The target is Sm protein F from rosids.

Target sequence: MATIPVNPKPFLNNLTGKPVIVKLKWGMEYKGYLVSVDSYMNLQLANTEEYIEGQFTGNLGEILIRNDRKNQCHCVTA

Starting nanobody, numbered sequentially along the chain: QLQLVESGGGLVQAGGSLRLSCTASGFSILMGWFRQGPGKEREFVASILSNRGSTYYADSVKGRFTISRDNAKNTLYLQMNSLKSEDTAVYYCAAERPADVIHFRRISSFGYWGKGTRVTVSS

Co-folded model of the target and the binder:
Amino acid sequence: MATIPVNPKPFLNNLTGKPVIVKLKWGMEYKGYLVSVDSYMNLQLANTEEYIEGQFTGNLGEILIRNDRKNQCHCVTA
Amino acid sequence: QLQLVESGGGLVQAGGSLRLSCTASGFSILMGWFRQGPGKEREFVASILSNRGSTYYADSVKGRFTISRDNAKNTLYLQMNSLKSEDTAVYYCAAERPADVIHFRRISSFGYWGKGTRVTVSS
């Protein structure tokens, strides 16, 4: 299982309202606007595009990326 | 394992109101309502997140229906106002399936379902 570095919650809170790229395991990346971060560090994104191993796979709109299952996600500014 | 039980369905005249309830056996981050009319596919009605209470509505019900939840009671509500005959359907309470990425409107993101409650809107 590949481990992706996680962001501390204060860093994620500062990204709220900004465009971000959220990187998950297995080459999954989600590019969108960070709408909210909950107490379990689950991330709500808007206008989200999905990329798998660099390939655009679709527009998802509004989604939740679960981090409460040790999904270890890494968020960077777009 | 997550059990969902709907109630509050019934017969109502067009223009009327009805409130649906759904009691869940445990906590869920995303809950929603879907409906299935006669001869139609099950369609999205509304959904709500536990954090900040973000809500999402199908265009056909926006402004008329209000989704809410009581997280302490694991209970989901759908207040339906200005009912129309096309709102006639079996309404299903739903909760997110275990997944890393959850879409708030897509049926594929919901994996726990109630048995449904029937709403009939007469003209």

All structures and outcomes here are computed predictions, not measurements.

## Variant 1: F104L

Which way does predicted affinity move with F104L?

Prediction: Upward, so this variant becomes the running best. The binder's Phe104 rests against target Gln44, Glu62, Ile63 and Leu64. Leucine keeps only the Glu62 and Ile63 contacts but adds a backbone-to-backbone hydrogen bond with Glu62. Elsewhere, binder Asp100 leaves target Asn71. The smaller hydrophobic side chain may let the backbones pair more closely.

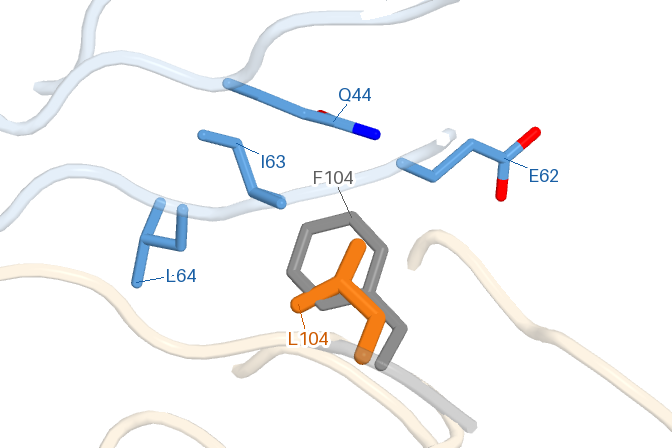
F104L, with the old side chain gray, the new one orange, and target Gln44, Glu62, Ile63 and Leu64 blue. In every panel, a dashed line is a polar contact in that particular model; the description keeps to bonds found in a majority of the models.

## Variant 2: L104N

Would L104N be worth keeping for predicted binding?

Prediction: No, modelled binding declines sharply. Binder Leu104 lies against target Glu62 and Ile63, and a polar amide probably suits that spot poorly. The variant cannot be placed reliably on the target, so its contacts are unknown.

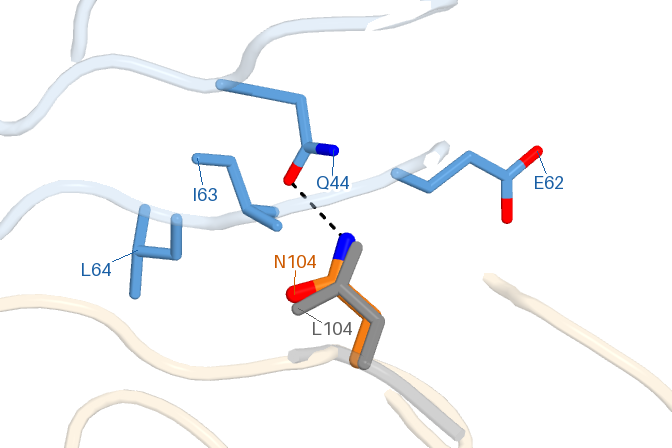
L104N with target Gln44, Glu62, Ile63 and Leu64.

## Variant 3: Y56W

Is Y56W tolerated without loss of predicted affinity?

Prediction: Yes, with computed affinity essentially unchanged. Binder Tyr56 hydrogen-bonds to target Gln44 and leans on Glu62. Tryptophan reverses those roles, and binder Asp100 gains a salt bridge to target Arg69. Either aromatic hydrogen-bond donor seems to serve, and tyrosine stays.

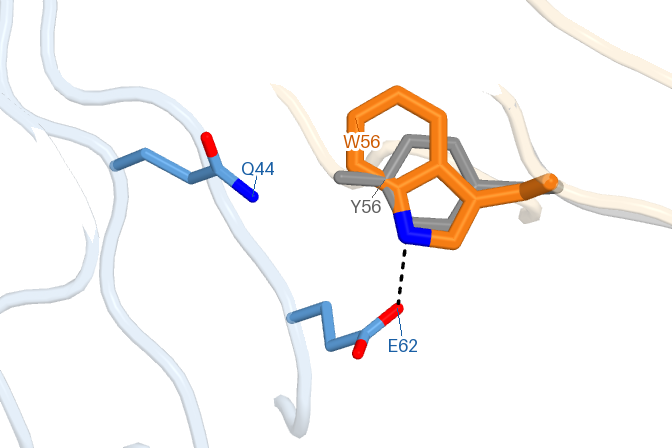
Y56W beside target Gln44 and Glu62.

## Variant 4: L49I

In which direction does L49I move expected affinity?

Prediction: Downward. Binder Leu49 only grazes target Gln44 and Leu64, and isoleucine retains just the faint Gln44 contact. Such light contacts do not readily explain the decline.

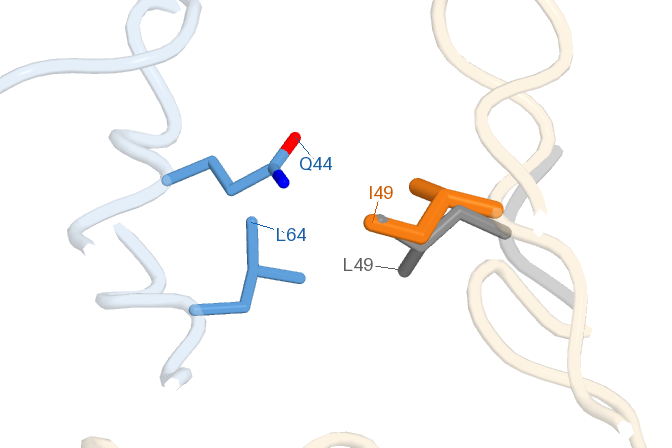
L49I near target Gln44 and Leu64.

## Variant 5: I102L

If I102L were adopted, would it help modelled binding?

Prediction: Yes, predicted binding improves, and the substitution joins the running best. Both binder residues form a backbone hydrogen bond with target Leu64 and touch Arg66, but leucine also packs against Leu64. Branching farther from the backbone may give a better hydrophobic fit. The gain comes even though binder Ile29 loses contact with target Arg66, and binder His103 loses its hydrogen bond to the backbone of target Leu60.

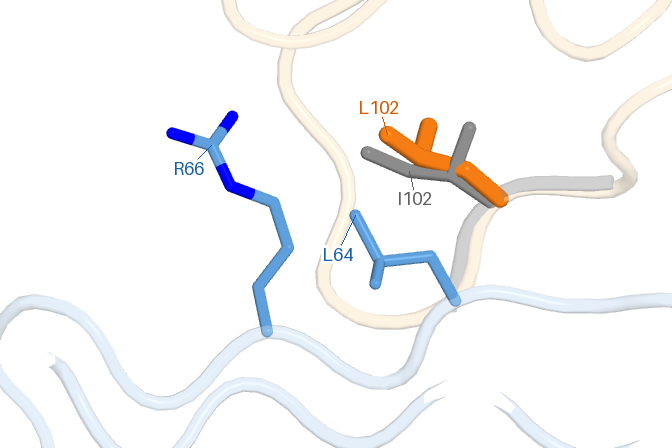
I102L with target Leu64 and Arg66.

## Variant 6: I29L

Can the binder accept I29L without losing predicted affinity?

Prediction: No, computed affinity is lost. Binder Ile29 touches target Leu64, while leucine reaches both Leu64 and Arg66. The added contact does not account for the result, though isoleucine's shape may suit this binder loop better.

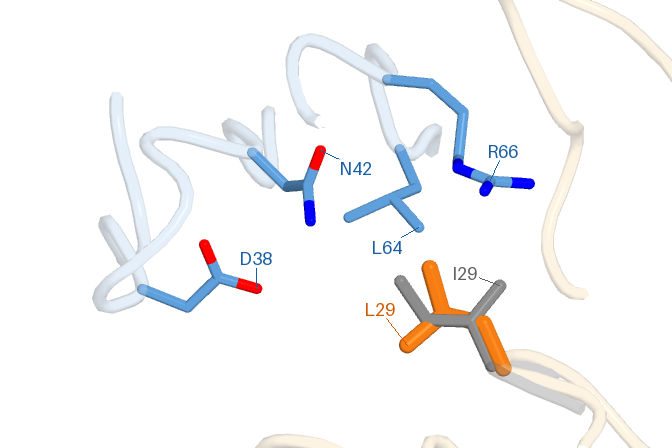
I29L among target Asp38, Asn42, Leu64 and Arg66.

## Variant 7: R105N

Where does predicted affinity go with R105N?

Prediction: Down. Binder Arg105 forms a salt bridge with target Glu62, whereas the short, neutral asparagine finds no lasting partner. New contacts elsewhere, from binder Ile29 to target Asn42 and from binder His103 to target Leu60 and Ile63, apparently fail to compensate.

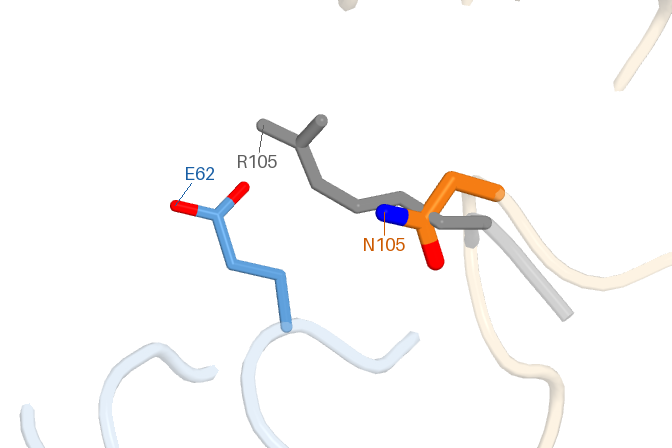
R105N beside target Glu62.

## Variant 8: L104D

Is L104D worth adopting for modelled binding?

Prediction: No, expected binding falls steeply. Binder Leu104 pairs with the backbone of target Glu62 and rests on Ile63, but aspartate yields no trustworthy arrangement of the complex. A negative charge is plausibly unwelcome beside an acidic residue and a hydrophobic one.

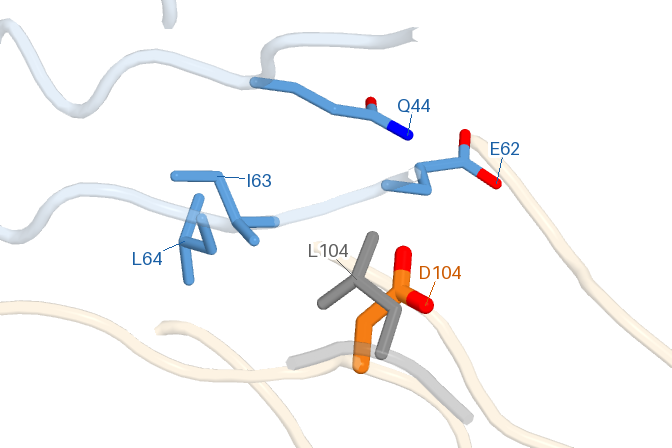
L104D with target Gln44, Glu62, Ile63 and Leu64.

## Variant 9: H103T

Is H103T tolerated at no cost in predicted affinity?

Prediction: Yes, and computed affinity even improves, making this the running best. Histidine and threonine both touch target Leu60, while binder Leu102 stops packing against target Leu64. The contacts leave the gain unexplained. Threonine favors extended backbones, which might help this stretch lie along the target's strand.

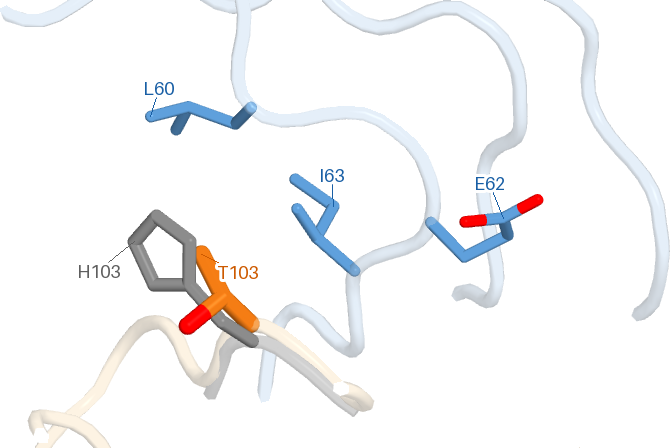
H103T near target Leu60, Glu62 and Ile63.

## Variant 10: N51K

Which way does N51K shift computed affinity?

Prediction: Nowhere much, so binder Asn51 stays. It touches and hydrogen-bonds to target Asp38. Lysine keeps the touch, loses the bond and reaches target Tyr40, while binder Asp100 gains a hydrogen bond to target Gln72. These exchanges may cancel out.

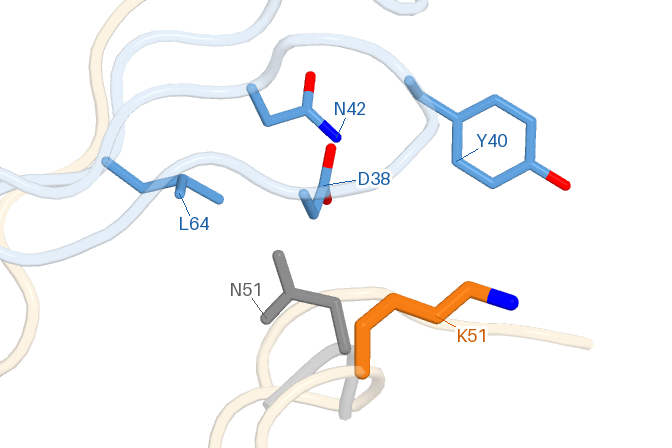
N51K among target Asp38, Tyr40, Asn42 and Leu64.

## Variant 11: T103L

Would T103L be worth keeping for expected binding?

Prediction: Not especially; modelled binding barely changes. Binder Thr103 contacts target Leu60, and leucine extends to Ile63 too. Binder Leu102 regains its packing against target Leu64, but binder Arg106 loses its packing against target Leu60. Threonine stays, although its hydroxyl and branching appear dispensable, perhaps because leucine's wider reach compensates.

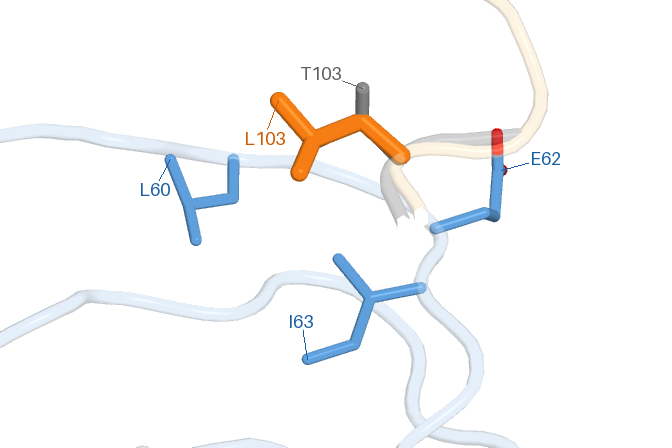
T103L with target Leu60, Glu62 and Ile63.

## Variant 12: D100E

Does predicted affinity hold up under D100E?

Prediction: Yes, at about the same computed level. Like binder Asp100, glutamate bonds backbone to backbone with target Arg66. It adds a salt bridge to target Lys25 and a contact with Gln72, which may be too exposed to water to contribute much. Aspartate stays.

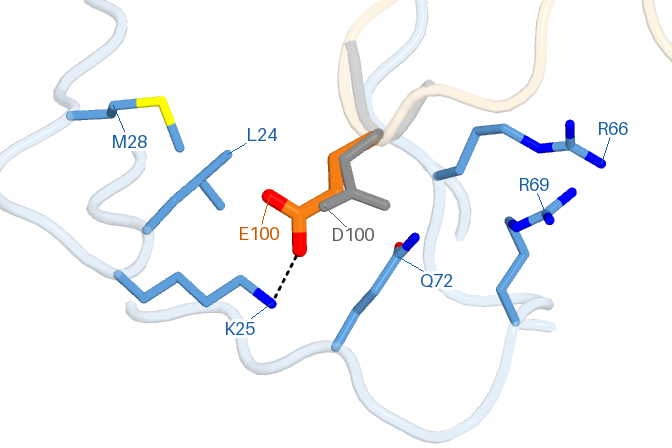
D100E with target residues including Lys25, Arg66 and Gln72.

## Variant 13: I29S

In which direction does modelled affinity move with I29S?

Prediction: Far downward. In the running best, Ile29 sits against target Leu64 and Arg66, whereas serine merely brushes Leu64. The small polar side chain probably leaves a hydrophobic patch poorly covered.

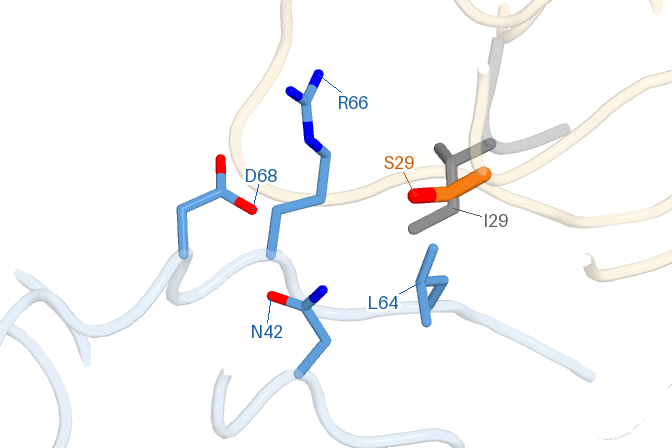
I29S among target Asn42, Leu64, Arg66 and Asp68.

## Variant 14: S54L

If S54L were adopted, would predicted binding benefit?

Prediction: Not really; computed binding hardly moves, and binder Ser54 stays. Leucine trades serine's hydrogen bond to target Gln44 for packing against it. Binder Leu104 also gains contact with that glutamine as binder Leu49 loses it, suggesting that several arrangements serve equally well.

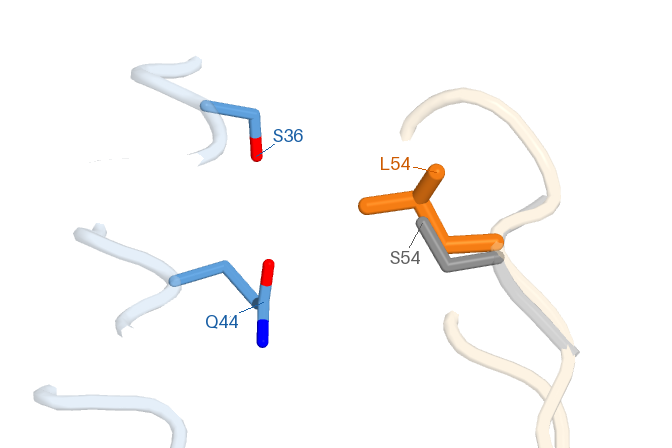
S54L beside target Ser36 and Gln44.

## Variant 15: L104M

Is L104M tolerated without loss of expected affinity?

Prediction: Yes, with predicted affinity about level. Methionine preserves binder Leu104's backbone bond to target Glu62 and its packing against Glu62 and Ile63, and also reaches target Leu64. A flexible hydrophobic side chain seems to be what matters. Leucine stays.

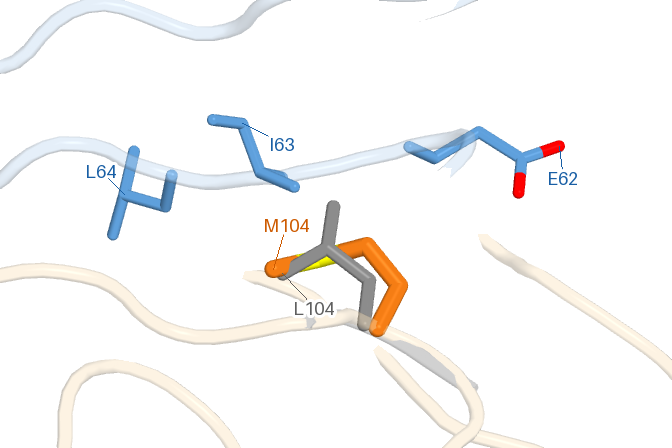
L104M with target Glu62, Ile63 and Leu64.

## Variant 16: R105K

Where does R105K take predicted affinity?

Prediction: Nowhere; it roughly stays put, and binder Arg105 remains. Lysine loses the salt bridge to target Glu62 and makes no persistent contact. Asparagine also loses that bridge but fares worse, so positive charge or side-chain length may matter more than the bridge itself.

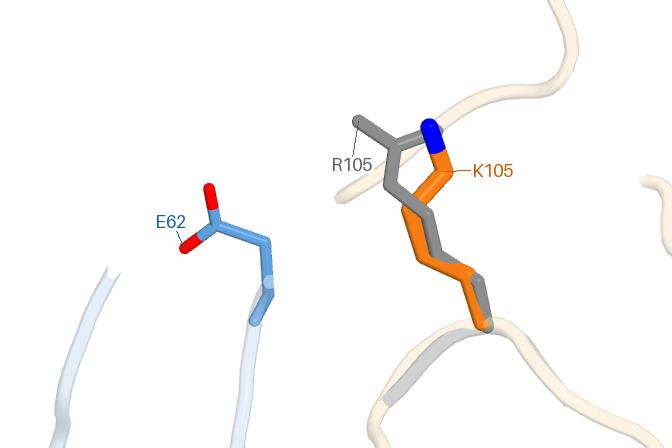
R105K beside target Glu62.

## What the predictions favor

The best design overall carries F104L+I102L+H103T. It ranks far above the start, with a confidently predicted interface.

Final sequence: QLQLVESGGGLVQAGGSLRLSCTASGFSILMGWFRQGPGKEREFVASILSNRGSTYYADSVKGRFTISRDNAKNTLYLQMNSLKSEDTAVYYCAAERPADVLTLRRISSFGYWGKGTRVTVSS

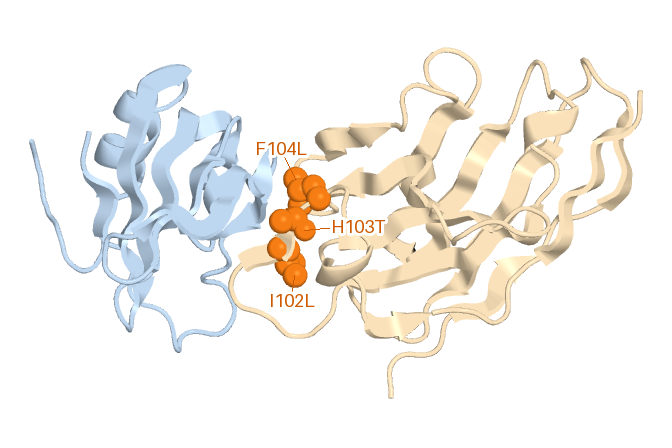
The final complex, with the target pale blue, the binder pale orange and the side chains of F104L+I102L+H103T as orange spheres.

The predictions favor a binder whose residues 100 to 106 run along the target from Asn59 to Arg66, with binder positions 100, 102 and 104 hydrogen-bonding to the backbone of target Arg66, Leu64 and Glu62. In the binder, position 104 does best with leucine or methionine, and 102 prefers leucine to isoleucine. Position 103 favors threonine or leucine over histidine, and 105 a long, positive side chain. Outside this loop, binder Ile29 covers target Leu64 and Arg66, and Leu49 is preferred to isoleucine. Binder positions 51, 54, 56 and 100 accept the alternatives tried, without gain.

The models argue most strongly against asparagine or aspartate at binder position 104 and serine at 29, where polar groups replace hydrophobic packing. They also caution against treating leucine and isoleucine as interchangeable, or assuming that an added contact raises predicted affinity.